# Substitutions in a nanobody against PatD

The starting design is a 126-residue nanobody modelled against a helical surface of PatD, the heterocyst frequency control protein from Oscillatoriales.

Target sequence: MLTKEFHKAIAQFRQSLEKLQKTMVSDQSDVNQMTEAFGEVQTVFESRIMQLCDSDSQLQLQSYITETHKQMRLLGLDLRFLKASRHSATTRERLASMRDRISILIGYSTVVLDKTID

Starting nanobody: EVQLVESGGGLVQPGGSLRLSCAASGRISSFDFMAWYRQAPGKGRELVAGIVGKSYIVYADSVKGRFTISRDNAKNTLYLQMNSLRPEDTAVYYCAAAKNVLGYTLKERPDAIDYWGQGTLVTVSS

Predicted starting complex, target first:
Amino acid sequence: MLTKEFHKAIAQFRQSLEKLQKTMVSDQSDVNQMTEAFGEVQTVFESRIMQLCDSDSQLQLQSYITETHKQMRLLGLDLRFLKASRHSATTRERLASMRDRISILIGYSTVVLDKTID
Amino acid sequence: EVQLVESGGGLVQPGGSLRLSCAASGRISSFDFMAWYRQAPGKGRELVAGIVGKSYIVYADSVKGRFTISRDNAKNTLYLQMNSLRPEDTAVYYCAAAKNVLGYTLKERPDAIDYWGQGTLVTVSS
């Protein structure tokens, strides 16, 4: 069961993830646009989601925060490798991995938000 | 325990359509994830389409724009509408459900599935 504050934080985080996802569906992905959108996601994660961890009162919320933190670290690595990539095949594989991770994060957030209504 | 029973498979010509159904013995609204997987001969199971929570839908790139996943919670039924079928869509299609998606990645979802159906064969051949 989420408080209204937790719900707002998770909804804001999911919205930032959706913005990042949109940078990756255009005809040509712009690494600068992706980096900027990821920066927003990371800022919301650190300022809103990680702050929820400090008031850990629910097991399901703790699992969400832990798994989301794991995926955020891996997504950051994906972006670093993408920015360093010089080969089209490696770039394509990295983009696919990033899309999958963003989908996982949106899915995690969606499941938790669906369980928030009193 | 929850049982999943698929139906609607069969033989169809390329370009044709099929609609798969998956009847569940329990409330499908209690699952965090419901999905269709498929397994072609000699290959592993792969995600075709899934519904996360109430409304977040994912598709494999190979089926986007051709397949549509949906569900009817009142009938406890998951559907897969398959249009513009190709020979490479030939596979056994499995209904799958998981109570909790937290704690695994998309790569691990087949391993983290709580309930599998028996499968329904789809053959796309001229």

Numbering runs sequentially along each chain, not by an antibody scheme. In the binder's CDR1, D32 rests against target V111 and forms a salt bridge with target K115. In CDR2, V52 meets target G107, K54 makes a backbone hydrogen bond to target D114, and Y56 covers target S103, I106, G107 and T110. In CDR3, L102 lies against target S63, Y64 and Y108.

All structures and binding changes here come from a model's assessment of each predicted interface, not from measurement.

## D32S

What happens when serine replaces D32 in CDR1? The mutant is a far poorer predicted binder. Aspartate pairs with target K115, whereas serine has no charge to offer, and the model cannot place the mutant reliably. The starting interface may have too little support elsewhere to absorb that loss.

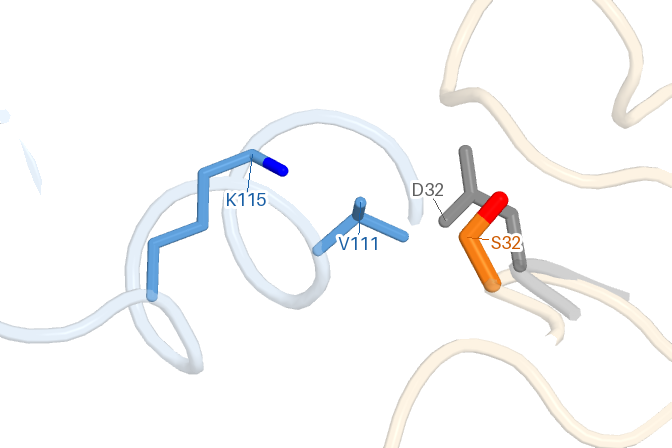
D32S beside target V111 and K115, with the old side chain gray, the new one orange and target residues blue. Throughout, dashed lines are the polar contacts of just the one model drawn; the text counts only contacts that most of the models share.

## L106W

How does tryptophan fare in place of L106 in CDR3? It gives a better predicted binder. Leucine only grazes target S103 and I104, while tryptophan settles against both, probably because its broad ring spans the gap. L106W joins the reference, the best design so far.

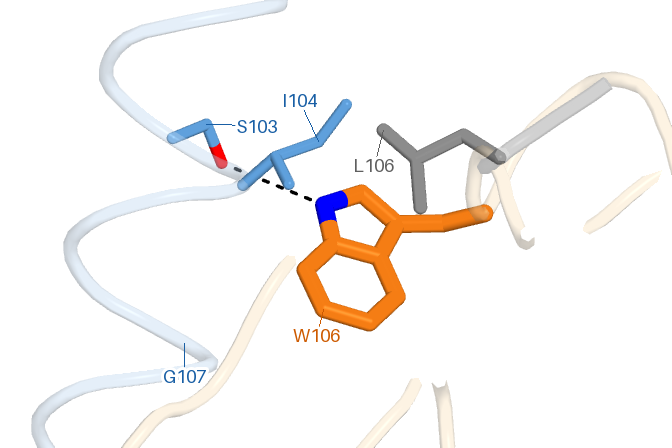
L106W with target S103, I104 and G107, the old binder overlaid on the new pose.

## G53P

What does proline do at G53 in CDR2? It makes a far poorer predicted binder. Glycine brushes target V111 and D114; with proline, no dependable pose emerges. Proline restricts the backbone and may distort the loop carrying binder V52 and K54. Glycine stays.

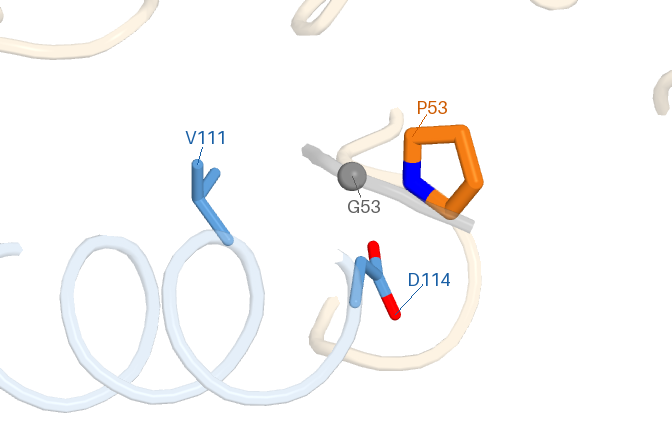
G53P with target V111 and D114, the mutant overlaid on the earlier pose.

## Y56T and W106A

What follows from pairing Y56T in CDR2 with W106A in CDR3? The result is a far poorer predicted binder. In the reference, Y56 lies along the helix and hydrogen-bonds to target S103, while W106 covers target S103 and I104. Without both rings, the nanobody's placement becomes uncertain. Lost packing is a likely cause, though neither substitution can be blamed separately.

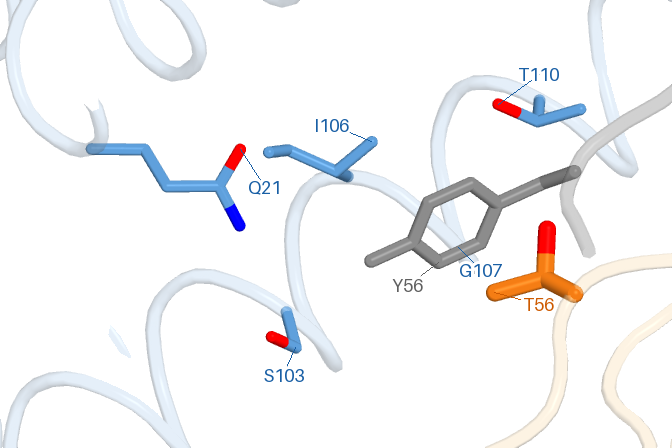
Y56T with target Q21, S103, I106, G107 and T110.

## K107R

Does exchanging K107 for arginine in CDR3 matter? Yes, the mutant is a better predicted binder and becomes the reference. Both side chains form a salt bridge with target D100, but arginine also lies against it. Its flat guanidinium group may offer more surface for the same charge.

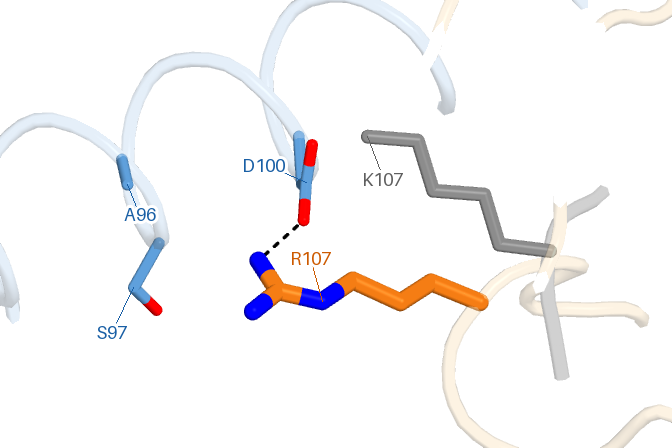
K107R with target A96, S97 and D100.

## V101F

How does phenylalanine compare with V101 in CDR3? This mutant is a poorer predicted binder, so valine stays. Valine contacts target V111; phenylalanine instead meets target Y64, G107 and Y108, with a backbone hydrogen bond to Y64. These added contacts do not explain the decline.

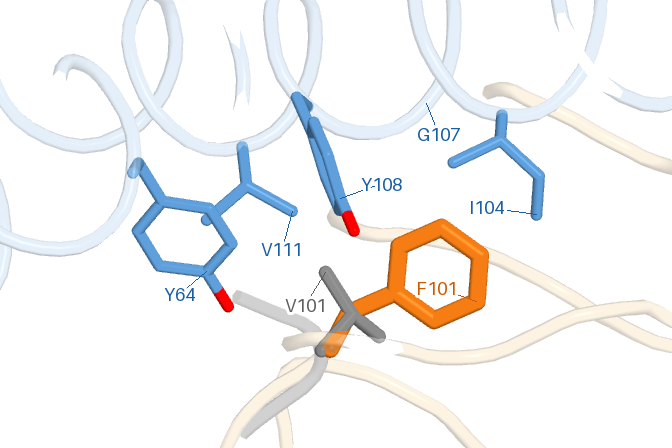
V101F with target Y64, I104, G107, Y108 and V111.

## R109L

What if leucine replaces R109 in CDR3? A better predicted binder results, and it becomes the reference. Neither residue touches PatD consistently, so the effect is presumably indirect. Binder W106 now rests on target D100 and hydrogen-bonds to its backbone and to target S103. Meanwhile, binder Y56 loses its packing against target S103, as does binder R107 against target D100. The loop may settle in a way that favors the tryptophan.

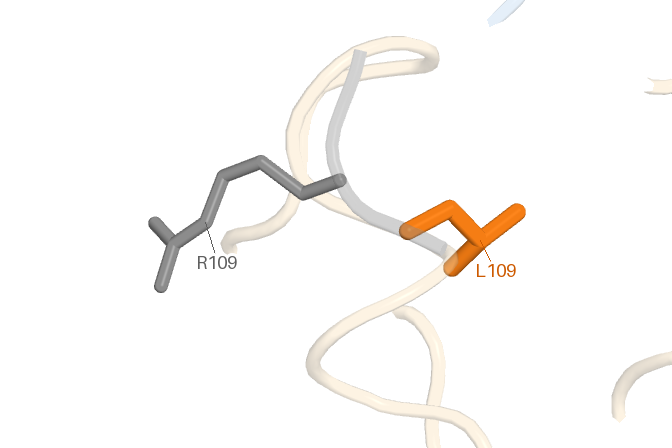
R109L, the old binder overlaid on the new pose, with no target residue near enough to draw.

## V101F with L109 present

How does V101F behave in this updated reference? It yields a far poorer predicted binder. Where valine skims target Y108 and V111, phenylalanine contacts both, plus target Y64, I104 and G107, and makes a backbone hydrogen bond to Y108. Binder D32 also gains a hydrogen bond to target Y64.

However, binder L102 and Y104 lose their respective packing and backbone hydrogen bond with target Y108, and binder W106 loses its bond to the target D100 backbone. The ring seems to gain its place at its neighbors' expense.

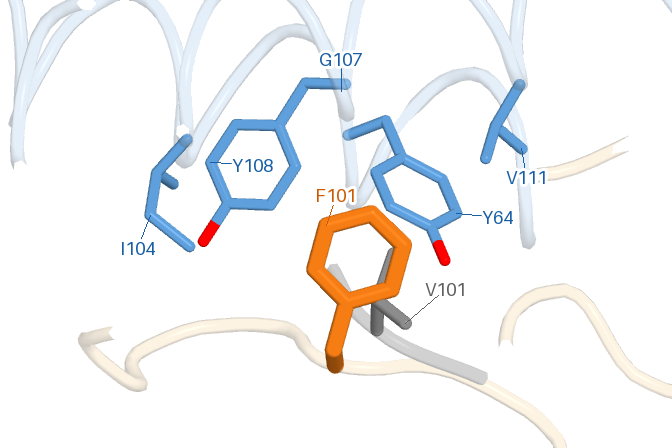
V101F in the L109 background, with target Y64, I104, G107, Y108 and V111.

## G103Y

What comes of putting tyrosine at G103 in CDR3? The mutant is a far poorer predicted binder. Glycine's backbone hydrogen bond to target Y108 gives way to packing and a hydrogen bond with target S63. Binder Y56 gains contacts with target Q21 and S103, but binder W106 loses its bond to the target D100 backbone. Glycine's small size may be what lets the loop approach Y108.

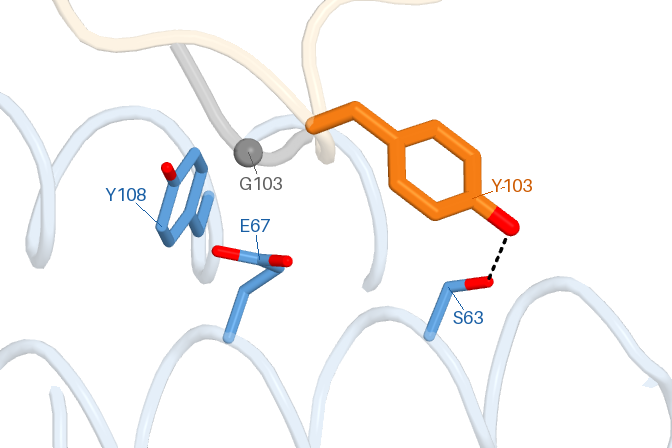
G103Y with target S63, E67 and Y108.

## V101F and R107K

And if V101F comes with R107K, also in CDR3? Together they make a poorer predicted binder, and neither is kept. Compared with valine, F101 again reaches more of PatD, while binder L102, Y104 and W106 lose the same interactions as with V101F alone. Binder D32 bonds to target Y64, and binder L102 reaches target E67. The decline is milder with lysine, although neither residue at binder position 107 now holds a steady target contact.

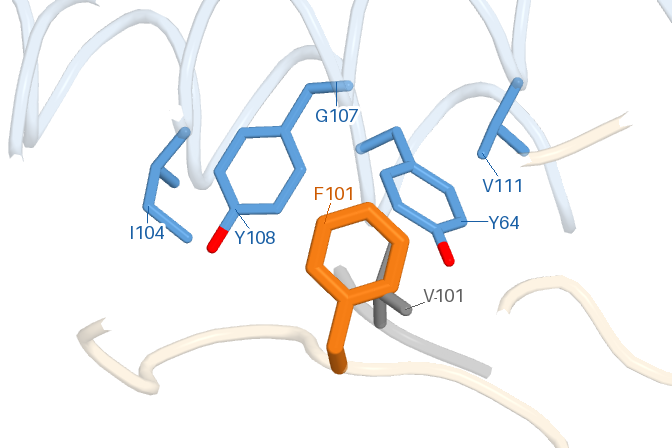
V101F in the double mutant, with target Y64, I104, G107, Y108 and V111.

## Y104W

How does tryptophan serve in place of Y104 in CDR3? It produces a poorer predicted binder, and tyrosine remains. Both residues make the same backbone hydrogen bond to target Y108, so the contacts leave the difference unexplained.

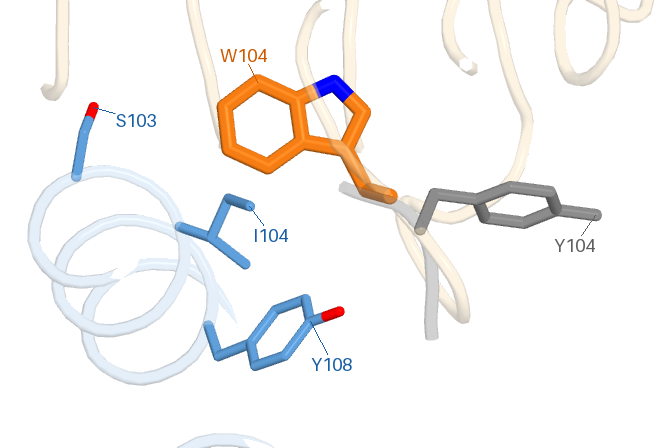
Y104W with target S103, I104 and Y108.

## D32F

What is the effect of phenylalanine at D32 in CDR1? This is a far poorer predicted binder. Aspartate fits beside target V111 and K115, but the mutant has no trustworthy pose. A bulky nonpolar ring may be hard to accommodate next to the charged lysine.

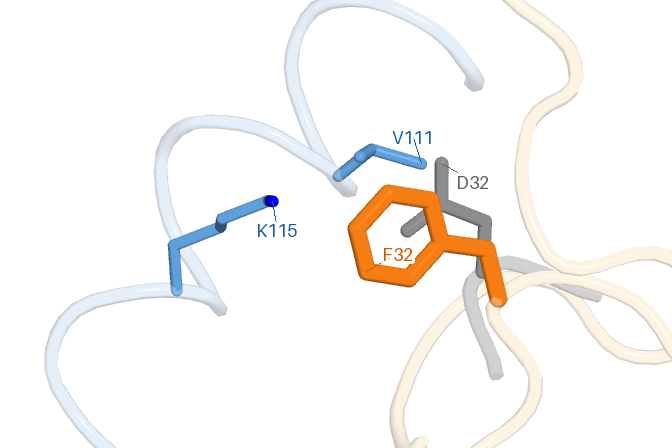
D32F with target V111 and K115.

## D32S with W106, R107 and L109 present

What does D32S do in the current reference? The mutant is about as good a predicted binder, and the reference stands. Serine gives up the salt bridge to target K115 but still sits against target V111. The contrast with the earlier D32S suggests that the revised CDR3 makes the charge pair dispensable.

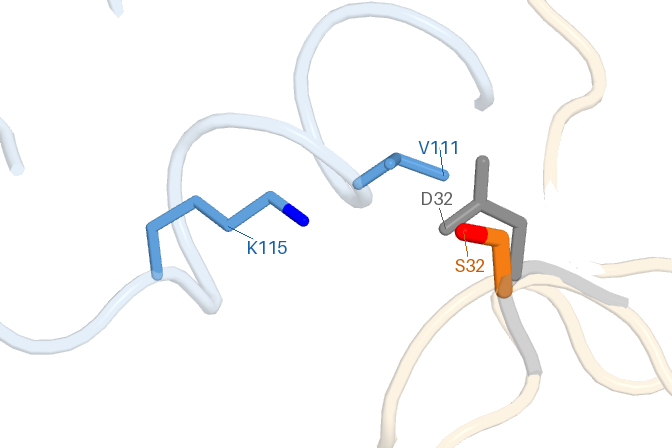
D32S in the current reference, with target V111 and K115.

## D32G

What about glycine at the same position? D32G is a poorer predicted binder. The salt bridge disappears, and contact with target V111 becomes marginal. Since serine is tolerated in this background, the cost probably comes from lost packing or a looser backbone.

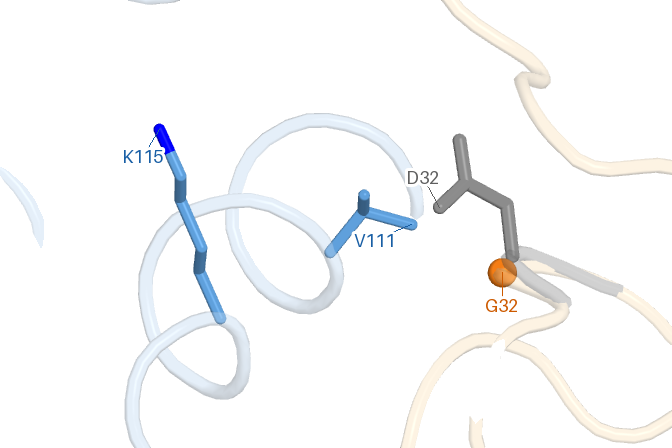
D32G with target V111 and K115.

## L102F

What changes when L102 in CDR3 becomes phenylalanine? The mutant is a comparable predicted binder, and leucine is retained. The ring keeps leucine's contacts with target Y64 and Y108 and adds target Q60, E67, V111 and V112. There appears to be room for it, but broader contact brings no clear benefit.

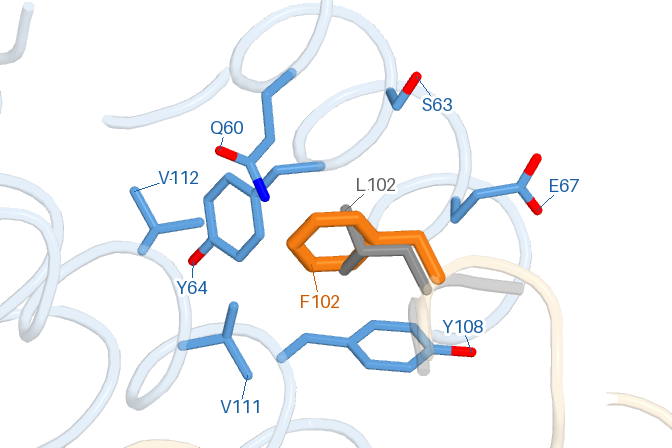
L102F with target Q60, S63, Y64, E67, Y108, V111 and V112.

## A98L and V101F

How do A98L and V101F fare together in CDR3? The pair gives a better predicted binder and is carried forward. F101 turns valine's glancing contact into packing against target I104, G107, Y108 and V111, and binder L102 gains target V111. This time the ring does not lean on target Y64, and the neighboring interactions survive.

Neither alanine nor leucine at binder position 98 steadily touches PatD. Because V101F alone does much harm in the same reference, L98 may reshape the loop to accommodate the ring. A98L is untested alone, so whether F101 adds to the gain is unknown.

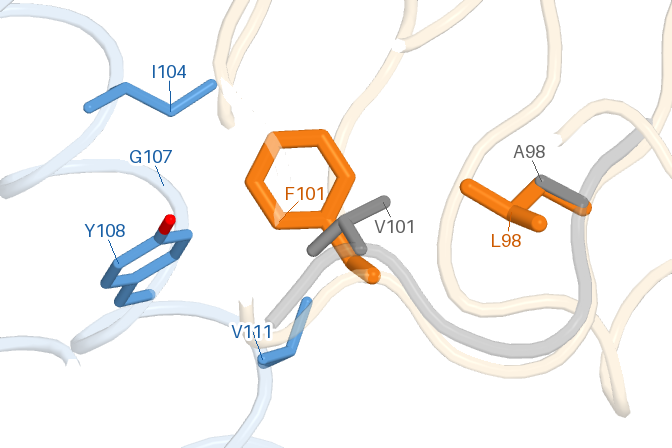
A98L and V101F with target I104, G107, Y108 and V111.

## The resulting design

The best design carries A98L, V101F, L106W, K107R and R109L. It is a far better predicted binder than the start, with a confidently modelled interface.

Final nanobody: EVQLVESGGGLVQPGGSLRLSCAASGRISSFDFMAWYRQAPGKGRELVAGIVGKSYIVYADSVKGRFTISRDNAKNTLYLQMNSLRPEDTAVYYCAALKNFLGYTWRELPDAIDYWGQGTLVTVSS

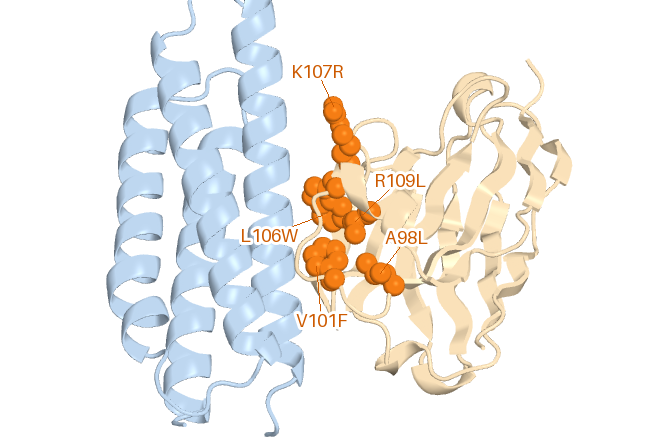
The whole final complex, with PatD pale blue, the nanobody pale orange and side chains that differ from the start as orange spheres.

## What PatD wants from a binder

The predictions favor aromatic and nonpolar packing along the target helix from D100 to K115. On the binder, that means tryptophan at 106, leucine or phenylalanine at 102, and probably tyrosine at 56. Binder G103 and Y104 supply backbone hydrogen bonds to target Y108, and both fare better than their larger replacements. Binder position 32 suits a small polar side chain against target V111: aspartate, or serine once CDR3 is revised.

Arginine is favored at binder position 107, though its salt bridge does not persist, and leucine at 109 appears to help indirectly. Binder F101 is favored only alongside L98. The predictions argue against proline at 53, glycine or phenylalanine at 32, and removing the rings at 56 and 106 together. They also disfavor added bulk that costs CDR3 its hold on target Y108 and D100.